How can a small helical protein grip a surface where nonpolar side chains and backbone groups lie beside long, charged arginines? That is the problem posed by this site on a HIRAN domain-containing protein from Actinomycetes.

Target sequence: MSRARTNGRKSSPLADIVAAATLEEPRYPLDEQIEVVGETYHIKGIRRVFEEAGMPITESGVTLKSVRCILVPEPWNEHDPNAVAVMIGQNQVGYLAADLAASYTDGLQRIARLGYLATGEARVWVKSDDGIIRARVTILIPDASQFG

Starting minibinder, 94 residues: SNEDQMIEFLERIKGTPEGKKIYDKYKKKFEELKKIKDPLERAKKFNKLLAKQIKDQDKALKEGKELPRNVNIVLMYQKWFLKQSLKDVKKAEQ

Structures and outcomes here are computed rather than measured, with each mutation's effect inferred from how a prediction model scores the interface. Every round mutates the template, meaning the best binder so far.

## Round 1

Problem: What follows from V to D at position 74 and M to Y at position 76, both in helix 4?

Solution: The variant is far inferior by the score. In the template, V74 rests against target R113 and L114, and M76 against target I17 and W76. The variant cannot be placed reliably, possibly because burying a charged aspartate is costly.

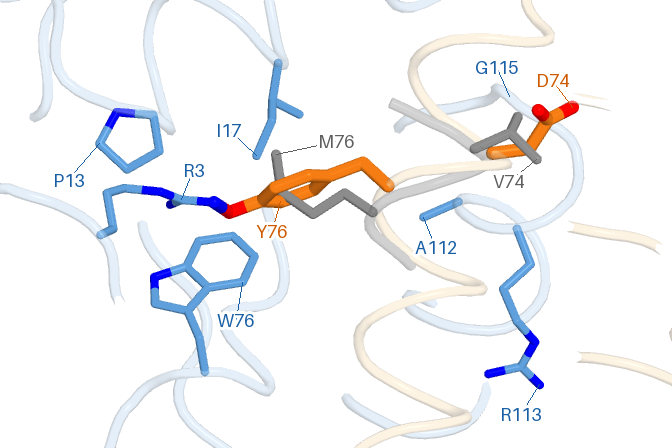
V to D at position 74 and M to Y at position 76, old side chains gray and new orange, with target residues including I17, W76 and R113 in blue. In every panel, a dashed line is a polar contact in that particular model; the text counts only contacts that most of the models share.

## Round 2

Problem: How does the binder fare with Q to M at position 5, R to A at position 12 and V to R at position 74?

Solution: The modelled interface deteriorates sharply. Helix 1 loses its hydrogen bonds from Q5 to target R110 and R113 and from R12 to target Y116. Binder R69 also releases the backbone of target A19 and A20. R74 lies against target R113, where like charges may repel.

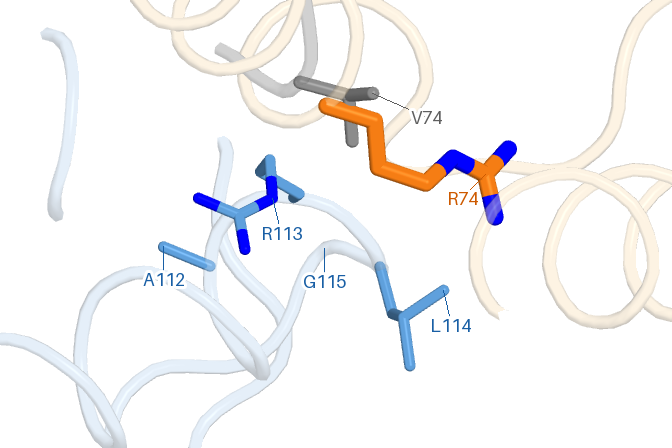
V to R at position 74, beside target R113, L114 and G115.

## Round 3

Problem: What about Q to Y at position 5, N to H at position 70 and V to W at position 74?

Solution: These are predicted to be strongly deleterious. Y5 touches target R110 without glutamine's hydrogen bonds, H70 loses the bond to target G115, and binder R69 again loses its backbone bonds. W74 keeps valine's partners, but its bulk may displace the helix.

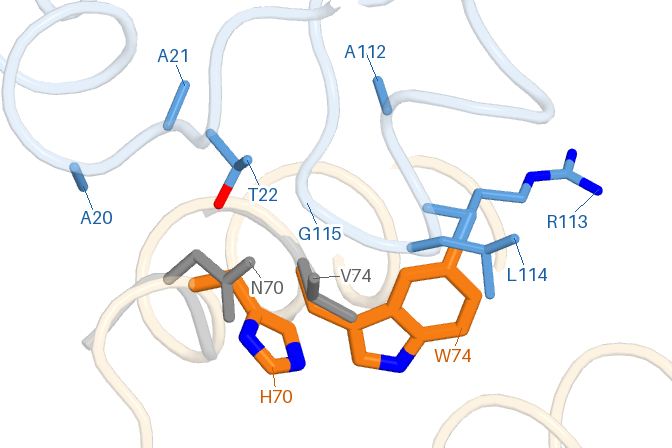
V to W at position 74 and N to H at position 70, near target A20, R113, L114 and G115.

## Round 4

Problem: What results from R to Y at position 12, W to V at position 80 and F to Y at position 81?

Solution: The result is inferior by the score. Y12 only grazes target T22 and Y116, giving up arginine's hydrogen bond. In helix 4, V80 retains target P75 but loses target W76, while Y81 stays on target R113. Either loss could contribute.

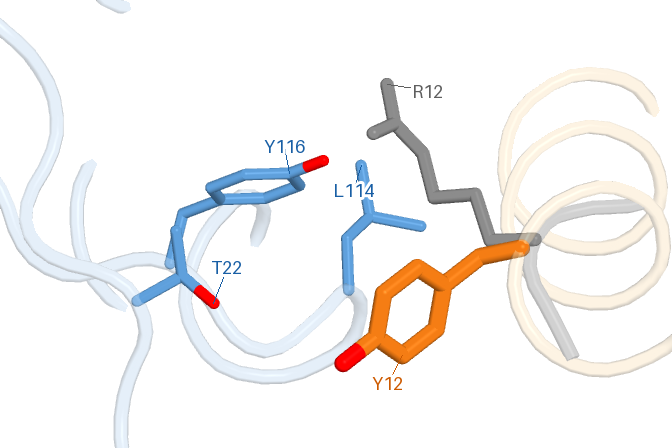
R to Y at position 12, with target T22, L114 and Y116.

## Round 5

Problem: What is the effect of R to K at loop position 69 with W to A at position 80?

Solution: The modelled interface improves, and both mutations enter the template. K69 gives up arginine's hydrogen bonds to the backbone of target A19 and A20. A80 touches target P75 but, unlike tryptophan, not target W76. These lost contacts do not explain the gain.

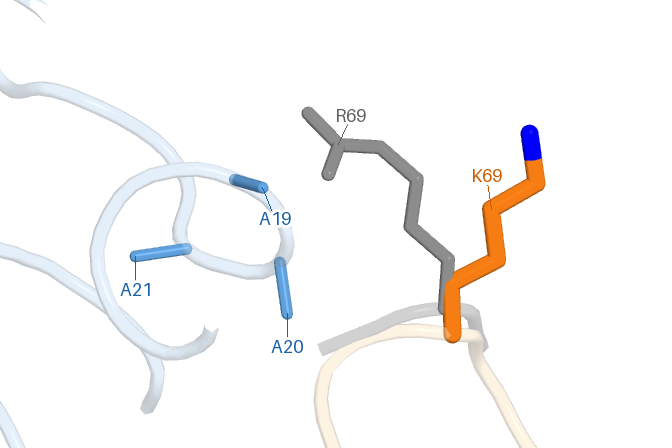
R to K at position 69, beside target A19, A20 and A21.

## Round 6

Problem: How do I to W at position 73 and F to Y at position 81, both in helix 4, compare with the template?

Solution: The pair is predicted to be deleterious. I73 sits on target I17, A20 and A21; W73 leaves A20 and adds target A112, G115 and L117. Y81 keeps target R113, but binder Q5 loses its hydrogen bonds. The large indole may shift the binder, so extra contacts need not mean a better fit.

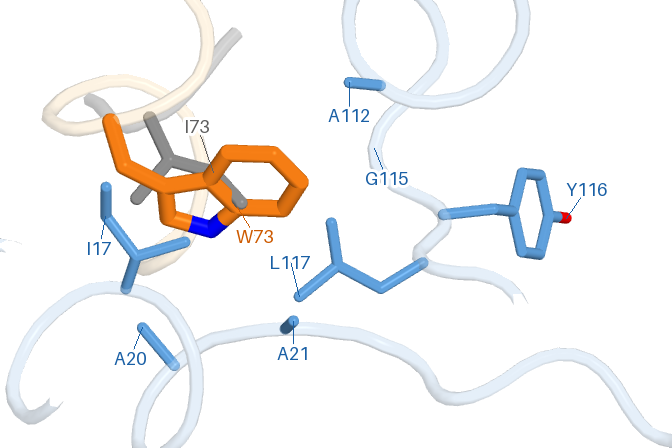
I to W at position 73, among target I17, A20, A21, A112, G115 and L117.

## Round 7

Problem: What happens with F to I at position 9, Y to V at position 77 and F to L at position 81?

Solution: By the score, this design is far inferior, and the model finds no dependable placement. The template's F9 touches target L114, and its F81 target R113. Y77 hydrogen-bonds to the backbone of target P73 and also lies against target P75, W76, A112 and R113. Valine has neither that reach nor a hydroxyl, making it the likeliest cause.

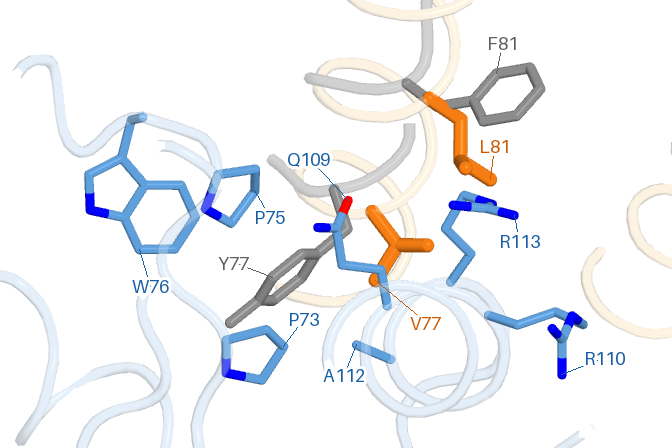
Y to V at position 77 and F to L at position 81, laid onto the template's pose near target P73, P75, W76 and R113.

## Round 8

Problem: What comes of F to Y at position 9, R to F at position 12 and F to L at position 81?

Solution: The set is predicted to be neutral, so the template stands. Y9 only brushes target R113 and L114, F12 loses target Y116, and L81 maintains contact with target R113. Apparently neither the arginine at 12 nor the ring at 81 is indispensable.

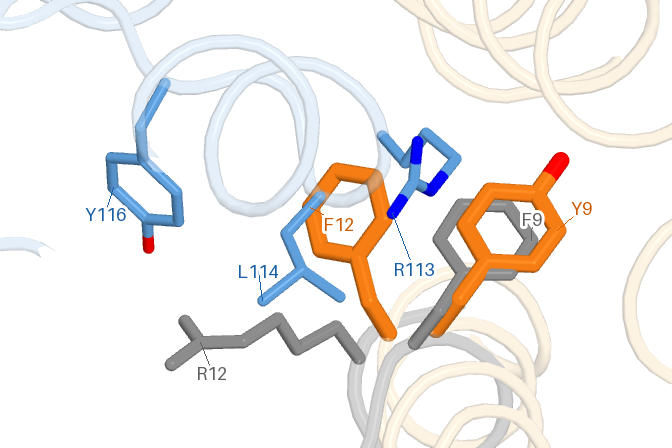
R to F at position 12 and F to Y at position 9, near target R113, L114 and Y116.

## Round 9

Problem: How does the design respond to E to Y at position 8 and I to Q at position 73?

Solution: The modelled interface deteriorates greatly. Y8 still meets target L114, while Q73 keeps target I17 and A20 but loses A21. Binder R12 gains a hydrogen bond to the target backbone as Q5 loses one. A polar amide probably suits this nonpolar patch poorly.

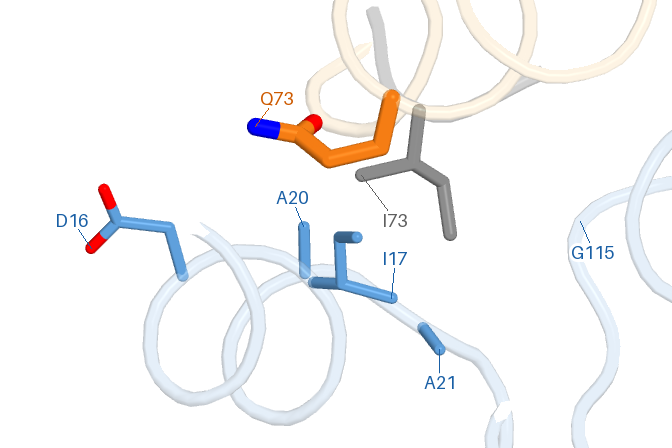
I to Q at position 73, facing target I17, A20 and A21.

## Round 10

Problem: What do F to V at position 9, A to L at position 80 and F to Y at position 81 do together?

Solution: They are predicted to be highly deleterious. The three positions keep their respective partners, target L114, P75 and R113, and binder Q78 now also touches R113. The contacts leave this decline unexplained.

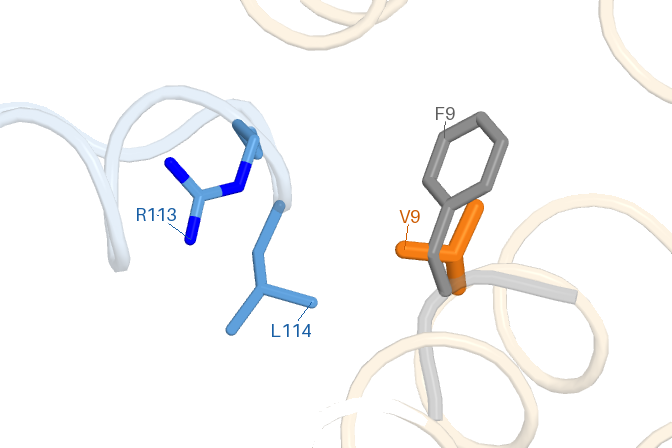
F to V at position 9, beside target R113 and L114.

## Round 11

Problem: Where do Q to V at position 5, N to I at position 70 and I to F at position 73 leave the design?

Solution: It is superior by the score and becomes the template. V5 touches target R110 and L114 without glutamine's hydrogen bonds, and I70 exchanges target G115 for glancing contacts. F73 keeps target I17, A20 and A21 and adds G115, plausibly covering the patch more fully. Binder R12 moves its hydrogen bonding from target Y116 to T22 and the L114 backbone, while Y77 leaves target R113. No single mutation can take the credit.

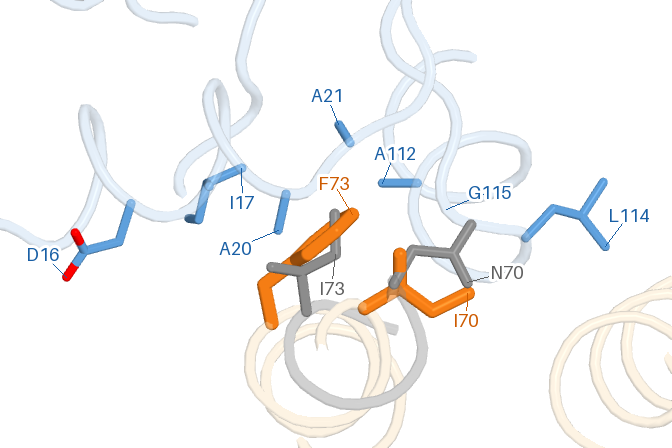
I to F at position 73 and N to I at position 70, with target I17, A20, A21, L114 and G115.

## Round 12

Problem: What is predicted for E to Q at position 8, R to K at position 12 and A to R at position 80?

Solution: The variant is far inferior by the score, and its position on the target is uncertain. The template's E8 touches target L114, and its A80 target P75. Lysine may fail to bridge target T22 and L114 as R12 does, or R80 may crowd the proline.

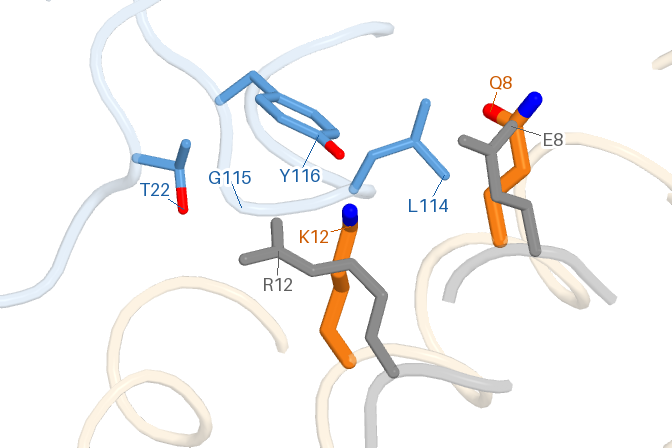
R to K at position 12 and E to Q at position 8, overlaid on the template's pose near target T22, L114 and Y116.

## Round 13

Problem: What follows from E to L at position 8, E to K at position 32 and N to P at position 72?

Solution: The combination is predicted to be beneficial, and all three join the template. L8 touches target L114 more lightly than glutamate does. Positions 32, in helix 2, and 72, in helix 4, make no lasting target contact before or after. The contacts offer no explanation, though altered charge or helix geometry might matter.

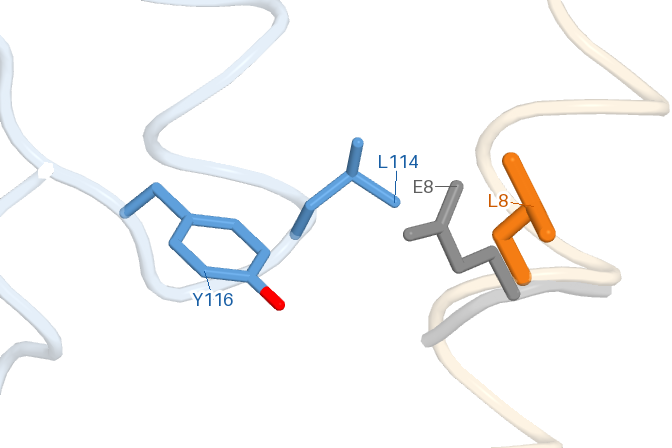
E to L at position 8, near target L114 and Y116.

## Round 14

Problem: How do F to W at position 9, K to E at position 69 and F to S at position 81 fare?

Solution: The modelled interface deteriorates. W9 presses on target L114, which F9 only skims, while E69 and S81 keep target A20 and R113 respectively. Binder I70 moves from target G115 to A20 and A21, and F73 loses target A21 and G115, suggesting that helix 4 sits less favorably.

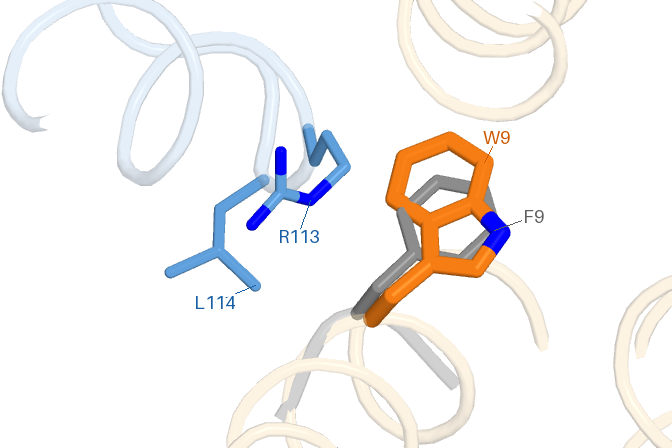
F to W at position 9, beside target R113 and L114.

## Round 15

Problem: What about S to D at position 1, F to M at position 73 and M to Y at position 76?

Solution: The score is essentially unchanged, and the template is retained. Position 1 stays clear of the target, flexible M73 reproduces phenylalanine's contacts, and Y76 adds target P13 to I17 and W76. Tolerance of Y76 here points toward D74 as the problem in round 1, although the templates differ.

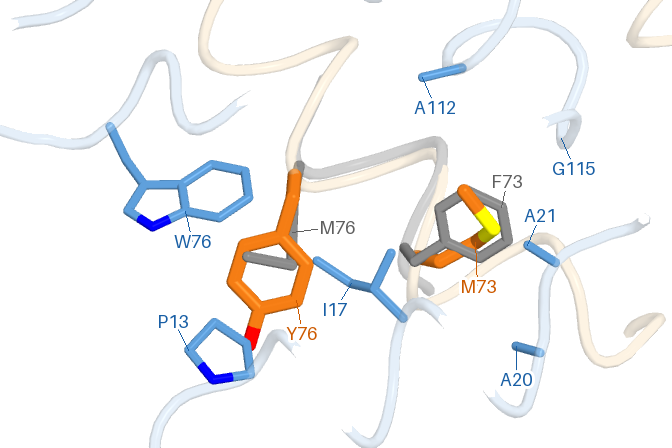
F to M at position 73 and M to Y at position 76, with target P13, I17, A20, A21 and W76.

## Round 16

Problem: What results from R to A at position 12, F to S at position 73 and F to V at position 81?

Solution: The set is predicted to be severely deleterious, leaving no trustworthy arrangement of the complex. All three side chains shrink. Alanine cannot supply arginine's hydrogen bonds, serine is probably too small and polar to cover target I17, A20 and A21, and valine offers target R113 less surface.

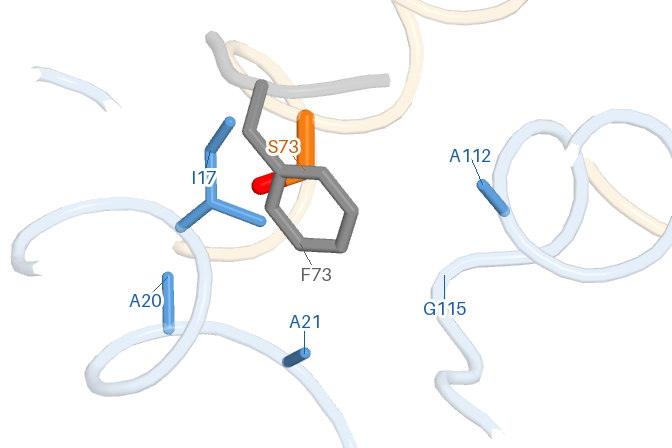
F to S at position 73, placed on the template's pose by target I17, A20, A21 and G115.

## The resulting design

The best design is the template from round 13, which also carries the mutations of rounds 5 and 11. It is far superior to the start by the score, and its interface is confidently predicted.

Final sequence: SNEDVMILFLERIKGTPEGKKIYDKYKKKFEKLKKIKDPLERAKKFNKLLAKQIKDQDKALKEGKELPKIVPFVLMYQKAFLKQSLKDVKKAEQ

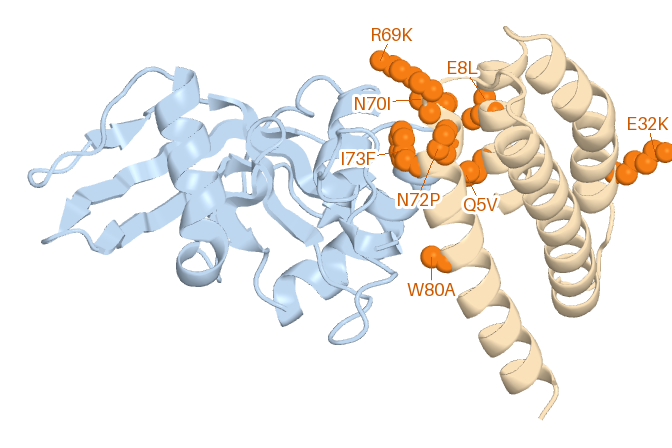
The final complex, target pale blue and binder pale orange, with side chains that differ from the start as orange spheres.

The predictions favor a largely nonpolar face on binder helix 4, although mutations always come in groups, so each preference is an inference. Position 73 suits phenylalanine or methionine over target I17, A20, A21 and G115. Compact V74 fits against target R113, and methionine or tyrosine at 76 covers target I17 and W76. Y77 combines broad packing with a hydrogen bond to the backbone of target P73. Alanine is favored at 80, and phenylalanine or leucine serves at 81.

On helix 1, V5 meets target R110 and L114, while R12 hydrogen-bonds to target T22 and L114, though one earlier variant loses the arginine without penalty. The predictions argue against charged or bulky residues at 74, polar residues or tryptophan at 73, shortening Y77 and enlarging A80.